The target is excinuclease ABC subunit C from Cytophagales, possibly a single domain of it.

Target sequence: MDTFTVYILYSPTIDKFYIGYTSNIEQRLHFHNDSDKNKIWTKRGQPWEVFFTIQGLHKSQALKIEKYIKRMKSKKHIQELPNNPKSVEELKVKFR

Starting nanobody, numbered sequentially along the chain: EVQLVESGGGLVQPGGSLRLSCAASGSISRIYPPAWYRQAPGKGRELVAGIDSKGTTNYADSVKGRFTISRDNAKNTLYLQMNSLRPEDTAVYYCAFLIERRDTGNLGTYWGQGTLVTVSS

Co-folded model of the target and the binder:
Amino acid sequence: MDTFTVYILYSPTIDKFYIGYTSNIEQRLHFHNDSDKNKIWTKRGQPWEVFFTIQGLHKSQALKIEKYIKRMKSKKHIQELPNNPKSVEELKVKFR
Amino acid sequence: EVQLVESGGGLVQPGGSLRLSCAASGSISRIYPPAWYRQAPGKGRELVAGIDSKGTTNYADSVKGRFTISRDNAKNTLYLQMNSLRPEDTAVYYCAFLIERRDTGNLGTYWGQGTLVTVSS
């Protein structure tokens, strides 16, 4: 019923990626960039930019894809995701 | 092909007012609520004001009560009304939109070029 998004943010400030999932990308991005409300480590990387998203997911699918991407622990693999749409579709099928 | 055009900056005396605008155009299939950021000399870019798709606004503590964010969804245009301006508000102001491109389907953050606001007596 609800659709979920796996999102990858990039911080030019600290040169780091952040991977998460959400049912509301606009509120989640705003939280990460809110200097008054954000109390987690991502505050230090503000402002965060949306680097990549995978939309239209079931909750369990989003969680599994998020874990998979986090386990890669590779800037190079994350940076290549936008250039590999077939790989993204394979992930969506794998964890459907 | 997404373009953001900011305007309304300038030089103003303390206590004065300015109204910034930012219009988005191009290959847009979906646009998510935008925000204003600012960057003072020697500092990082900080969130000033945001407005969500339900119209709920939020503001940095430093500008609450003085700044008002608004939007015109029909024109994909974001506004920032800045009243009771202070020297510490001096910064380059940037609009940012979260935009889904029609040509690629990709969602990304897009920044304006920035407009300078100088508050000086």
């Amino acid at each position: 019923m609800d659709t979920f998004t796996v999102y990858i943010l990039y911080s030019p400030t600290i040169d780091k990626f952040y991977i998460g999932y959400t049912s509301n990308i606009e509120q989640r991005l705003h939280f990460h960039n809110d200097s008054d409300k954000n109390k987690i480590w991502t505050k230090r990387g503000q402002p965060w930019e949306v680097f990549f998203t995978i939309q239209g997911l079931h909750k369990s699918q989003a969680l599994k894809i998020e874990k998979y991407i986090k386990r890669m622990k590779s800037k190079k693999h994350i940076q290549e995701l936008p250039n590999n749409p077939k790989s993204v579709e394979e992930l969506k099928v794998k964890f459907r | 092909e997404v373009q953001l055009v900011e305007s309304g900056g300038g030089l103003v005396q303390p206590g004065g007012s300015l109204r910034l605008s930012c219009a988005a155009s191009g290959s847009i299939s979906r646009i998510y609520p935008p925000a204003w950021y600012r960057q003072a000399p020697g500092k990082g870019r900080e969130l000033v004001a945001g407005i969500d798709s339900k119209g709920t606004t939020n503001y940095a503590d430093s500008v609450k009560g003085r700044f008002t964010i608004s939007r015109d969804n029909a024109k994909n245009t974001l506004y920032l009304q800045m009243n009771s301006l202070r020297p510490e508000d001096t910064a380059v102001y940037y609009c940012a939109f979260l935009i889904e491109r029609r040509d690629t389907g990709n969602l990304g953050t897009y920044w304006g070029q920035g407009t300078l606001v100088t508050v000086s007596s």

Every structure and outcome here is a model's prediction, and none has been measured.

Q: What does P33T do in the binder's CDR1?

A: It improves predicted binding and enters the working design. Pro33 only grazes the target's helical residue Glu26, whereas Thr33 packs against it and makes a hydrogen bond through its own backbone. Proline lacks a backbone NH, which may explain the gain.

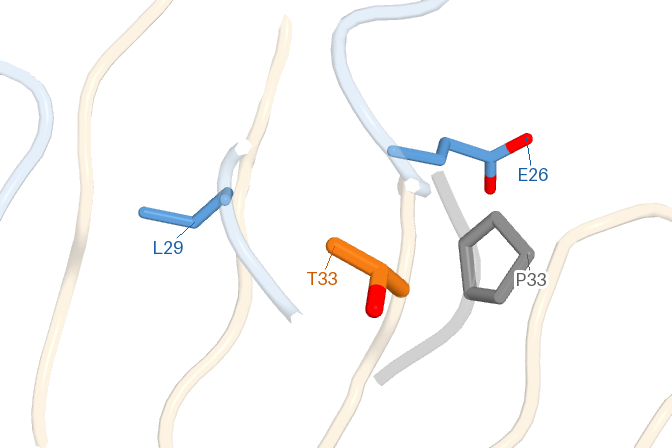
P33T near target Glu26 and Leu29, with the old side chain gray, the new one orange and target residues blue. Here and below, any dashes link polar atoms that lie close in one sampled model; only those that persist from model to model count as bonds in the text.

Q: How does L107Y fare in CDR3?

A: It underperforms in silico, so Leu107 stays. Leucine lies against Thr53 and Gln55 on a target strand. Tyrosine adds a hydrogen bond to Gln55 but leaves Thr53, and an exposed hydrogen bond may be poor payment for lost packing.

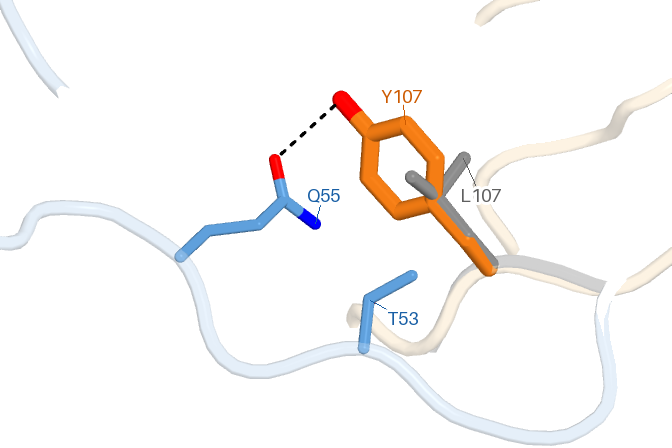
L107Y with target Thr53 and Gln55.

Q: What about N106Q, next door?

A: Predicted binding is essentially unchanged, and the replacement is not kept. Asn106 has no lasting contact, while the longer glutamine reaches the target's Phe52. That touch alone appears to be worth little.

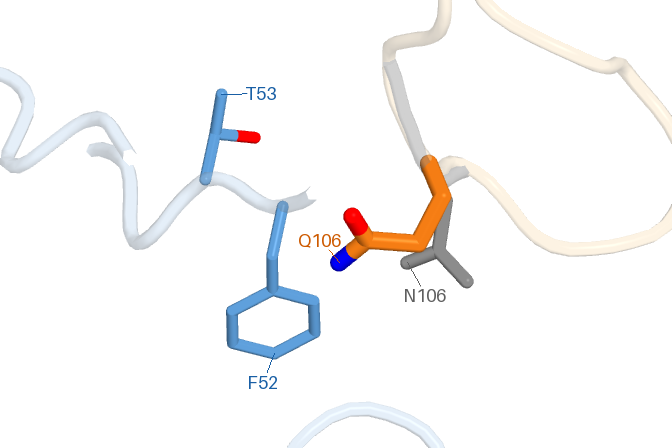
N106Q with target Phe52 and Thr53.

Q: What happens when CDR3 takes L98Y and T109K together?

A: The pair scores far below the working design and is dropped. Leu98 ordinarily rests on the target's hydrophobic Ile25, Leu29 and Val50. Thr109 packs against target Glu49 and hydrogen-bonds to the Val50 backbone through both its backbone and its hydroxyl. The variant has no reliable pose. Tyrosine may crowd the patch and lysine removes the hydroxyl, but their effects cannot be separated.

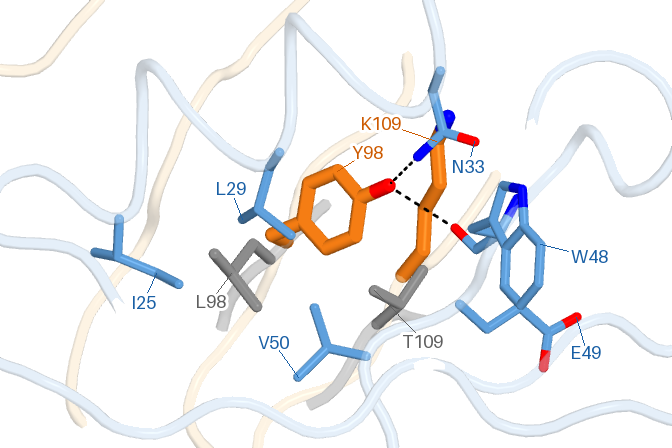
L98Y and T109K with target Ile25, Leu29, Glu49 and Val50.

Q: And S53Y, in CDR2?

A: Predicted binding is sharply reduced, so Ser53 remains. Its backbone and side chain both hydrogen-bond to the target's Glu26. With tyrosine, the binder cannot be placed confidently, plausibly because the ring holds its hydroxyl too far out and crowds a close polar fit.

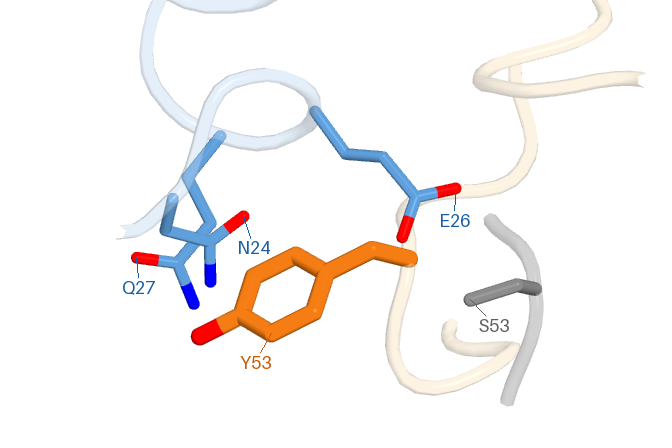
S53Y, overlaid on the earlier pose, with target Asn24, Glu26 and Gln27.

Q: Where does a step combining D52N in CDR2 with L107F lead?

A: It underperforms by a wide margin in silico and is set aside. Beforehand, the binder's Asp52 just brushes target Glu26, and Leu107 packs on target Thr53 and Gln55. Afterwards there is no dependable pose, so the contacts cannot tell us which replacement is responsible.

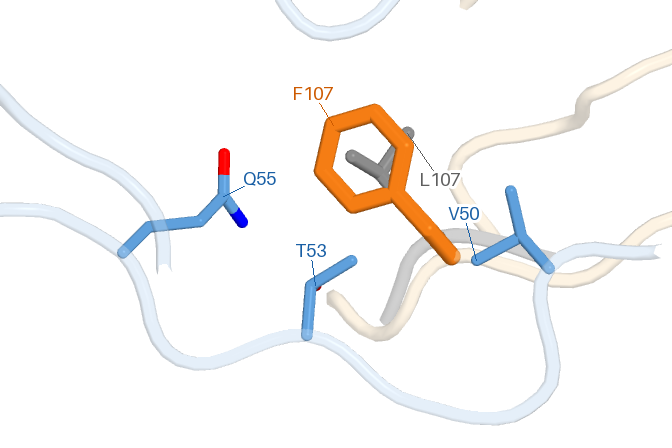
L107F with target Val50, Thr53 and Gln55.

Q: What follows from L98M?

A: It is predicted to destabilize the complex, and Leu98 is retained. Methionine meets the same target residues, Ile25, Leu29 and Val50. Nearby, the binder's Thr33 gains packing on target His30 while its Asn58 loses that packing. These contacts do not clearly explain the decline, though branched leucine may fit the patch more snugly.

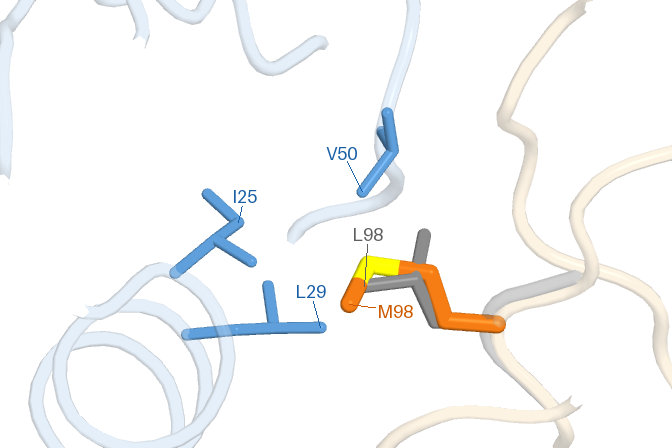
L98M with target Ile25, Leu29 and Val50.

Q: How do P34M in CDR1, N106Q and L107M behave together?

A: They far outperform the working design in silico, and all are carried forward. Met107 keeps the target's Thr53 and trades Gln55 for Ile25, a more natural partner for a hydrophobic chain. Gln106 now packs on target Phe52 and Pro82 and hydrogen-bonds to the Pro82 backbone. Binder position 34 has no persistent contact before or after, so any effect there is probably indirect. N106Q was neutral alone, and the credit belongs to the combination.

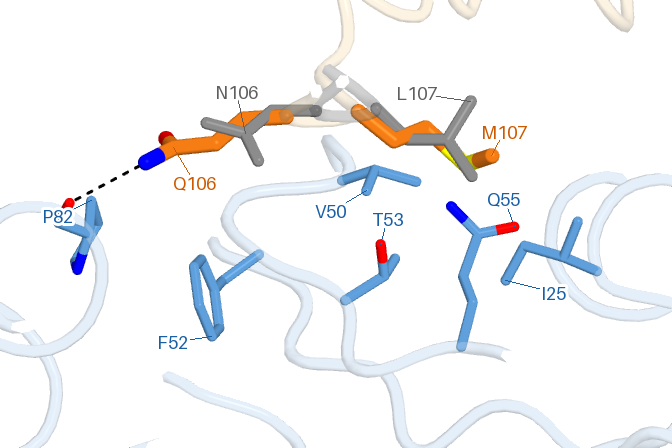
L107M and N106Q with target Ile25, Phe52, Thr53, Gln55 and Pro82.

Q: What comes of Y32A in CDR1, along with D52Y and S53A?

A: Predicted binding falls steeply, and none is kept. The binder's Ala32 still touches target Glu26, and Tyr52 replaces a like-charge pairing with packing on target Glu26, Gln27 and His30. However, Ala53 and Thr33 no longer hydrogen-bond to Glu26, and Met107 leaves target Thr53. The binder's Arg30 gains a salt bridge to Glu26, and Gln106 gains hydrogen bonds to Thr53. These additions apparently cannot make up for the disturbed grip on Glu26, though no single replacement is isolated.

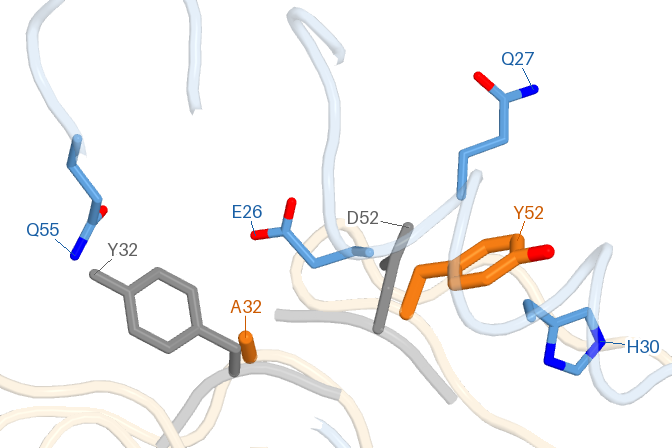
D52Y and Y32A with target Glu26, Gln27 and His30.

Q: What if N58Y in CDR2 is paired with M107F?

A: The variant scores about level with the working design, which stays as it is. Tyr58 packs on the target's His30 but lacks asparagine's hydrogen bond to it. Phe107 exchanges target Ile25 and Thr53 for Gln55. Both replacements may be neutral, or one may offset the other.

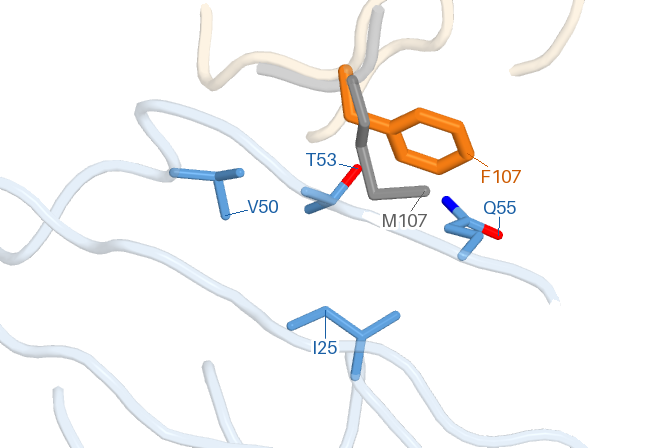
M107F with target Ile25, Val50, Thr53 and Gln55.

Q: What does M107A do?

A: It is predicted to destabilize the complex greatly, so Met107 stays. Alanine gives up the packing on target Ile25 and Thr53, and the binder's Leu47 loses target Asn33. The binder's Ala107 backbone and Gln106 form hydrogen bonds to Thr53, and Leu98 picks up target Leu29. The loss despite these gains suggests that position 107 needs hydrophobic bulk.

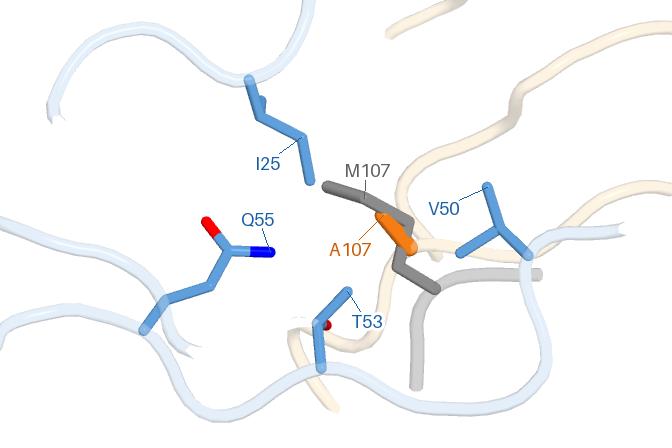
M107A with target Ile25, Val50, Thr53 and Gln55.

Q: How does the complex respond to T33R?

A: Predicted binding is greatly reduced, and threonine remains. The binder's Thr33 packs against target Glu26 and bonds to it through the backbone, whereas the arginine variant yields no trustworthy pose. A positive charge might seem to suit glutamate, but arginine may be too long and polar for a site bordering target Leu29.

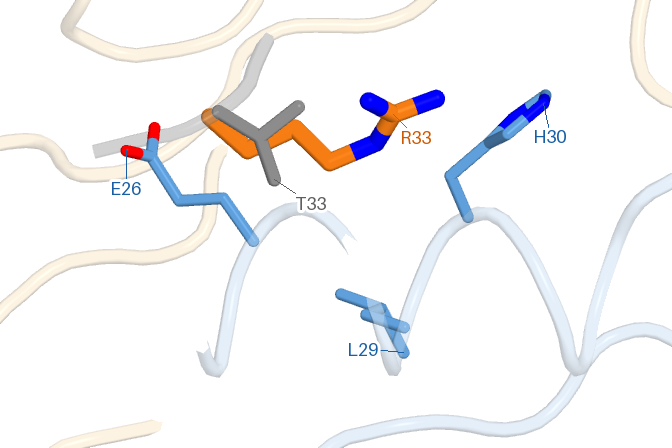
T33R, overlaid on the earlier pose, with target Glu26, Leu29 and His30.

Q: What about a step with Y32F, N58Y and L98S?

A: It scores below the working design and is discarded. The binder's Phe32 still packs on target Glu26, and Tyr58 meets target His30 without the hydrogen bond. Ser98 loses target Ile25 and only skims Leu29 and Val50. Met107 gains contact with Val50, but Thr109 loses its backbone pairing there. A small polar residue over a hydrophobic patch is a plausible cause, though it is not tested alone.

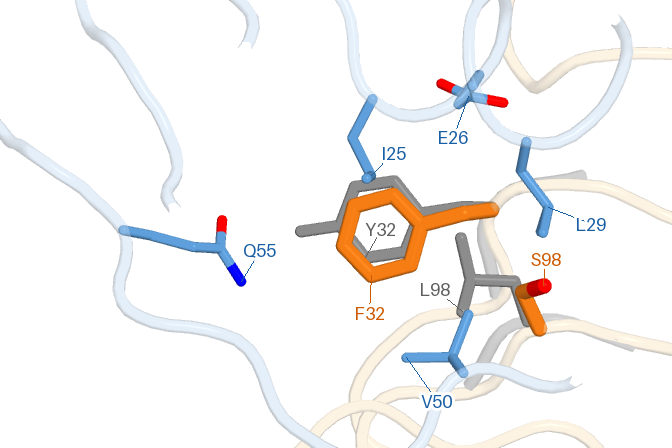
L98S and Y32F with target Ile25, Glu26, Leu29 and Val50.

Q: What is the effect of T109I?

A: The variant underperforms badly in silico, and Thr109 is kept. No convincing pose emerges. Isoleucine is branched like threonine but is larger and lacks the hydroxyl that bonds to the target's Val50 backbone. That bond, or the close fit beside target Glu49, therefore seems important.

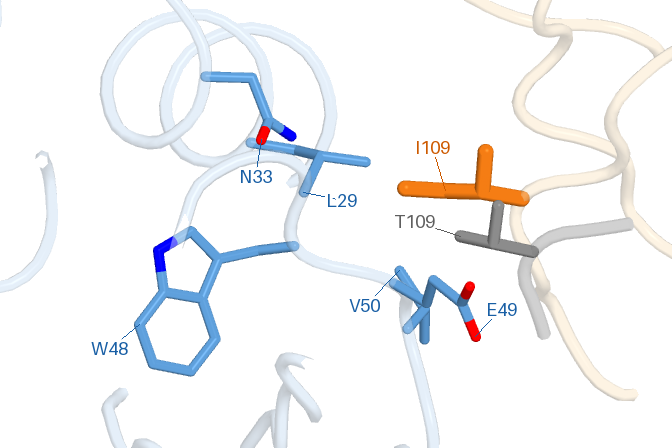
T109I with target Trp48, Glu49 and Val50.

Q: How do N58I and, in CDR3, G108P fare?

A: Together they score far below the working design, and neither is adopted. The binder's Asn58 hydrogen-bonds to target His30 and packs against it, while Gly108 lightly touches target Val50. The variant's pose is too uncertain to read. Proline could distort the backbone leading into Thr109, but isoleucine may also contribute.

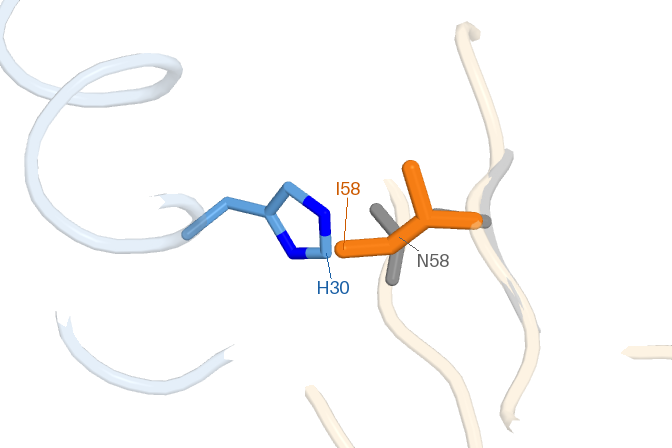
N58I, overlaid on the earlier pose, with target His30.

Q: What happens with T33P, restoring the starting residue?

A: Predicted binding barely moves, and Thr33 stays. Proline loses the backbone hydrogen bond to target Glu26 but packs against that residue, and the binder's Tyr37 gains packing on target Asn33. Threonine's earlier advantage thus seems to depend on the rest of the binder, and its hydrogen bond is dispensable here.

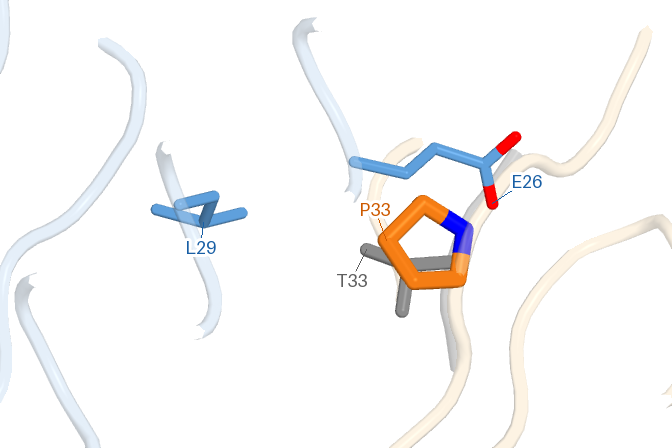
T33P with target Glu26 and Leu29.

Q: What do T33L and N58Y do together?

A: They are predicted to stabilize the complex, and both join the working design. The binder's Leu33 keeps the backbone bond and packing at target Glu26 and extends onto Leu29 and His30. Tyr58 again packs on His30 without a hydrogen bond. Tyr37 gains packing on target Asn33, Leu98 gains target Leu29, and the like-charge contact between binder Asp52 and Glu26 disappears. Fuller coverage of the helix may explain the gain, but neither replacement is tested alone.

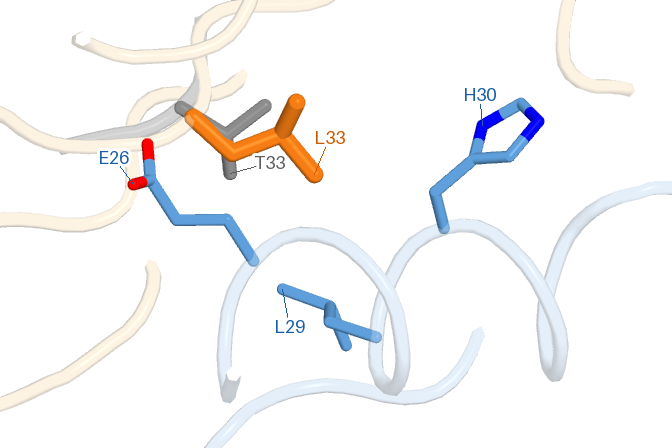
T33L with target Glu26, Leu29 and His30.

This last variant is the best overall. It carries P33L, P34M, N58Y, N106Q and L107M, scores far above the starting nanobody and has a confidently predicted interface.

Final sequence: EVQLVESGGGLVQPGGSLRLSCAASGSISRIYLMAWYRQAPGKGRELVAGIDSKGTTYYADSVKGRFTISRDNAKNTLYLQMNSLRPEDTAVYYCAFLIERRDTGQMGTYWGQGTLVTVSS

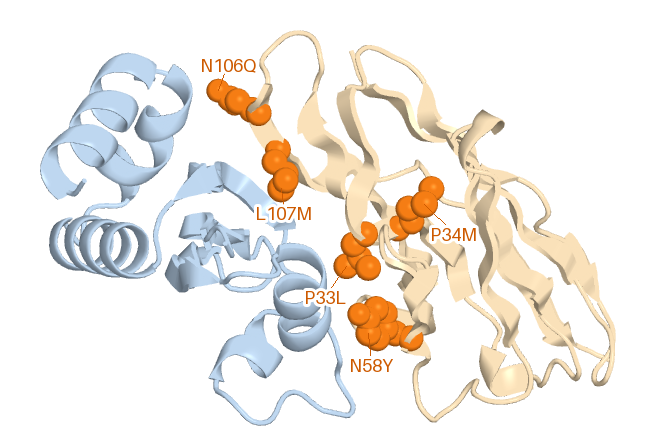
The final complex, with the target pale blue, the binder pale orange and side chains that differ from the start as orange spheres.

The predictions favor a binder that holds both the target's helix and the neighboring strand. At target Glu26, they favor a small hydrogen-bonding serine at binder position 53, with Tyr32 packing alongside. Leucine at 33 with tyrosine at 58 covers target Leu29 and His30. The hydrophobic patch of target Ile25, Leu29 and Val50 suits leucine at 98, while methionine at 107 spans target Ile25 and Thr53, in a combination where Gln106 reaches target Pro82. Position 109 favors threonine, whose hydroxyl and backbone both engage the strand at Val50. The framework's Tyr37, Arg45, Leu47, Asp61 and Trp111 contact the target around Asn33, Asp36, Pro47 and Glu49, but are never varied.

The predictions disfavor tyrosine at binder position 53, arginine at 33, methionine at 98, isoleucine at 109, and alanine or tyrosine at 107. Added hydrogen bonds or a new salt bridge do not rescue the modelled complex when they come at the cost of hydrophobic packing or the close polar fit at Glu26.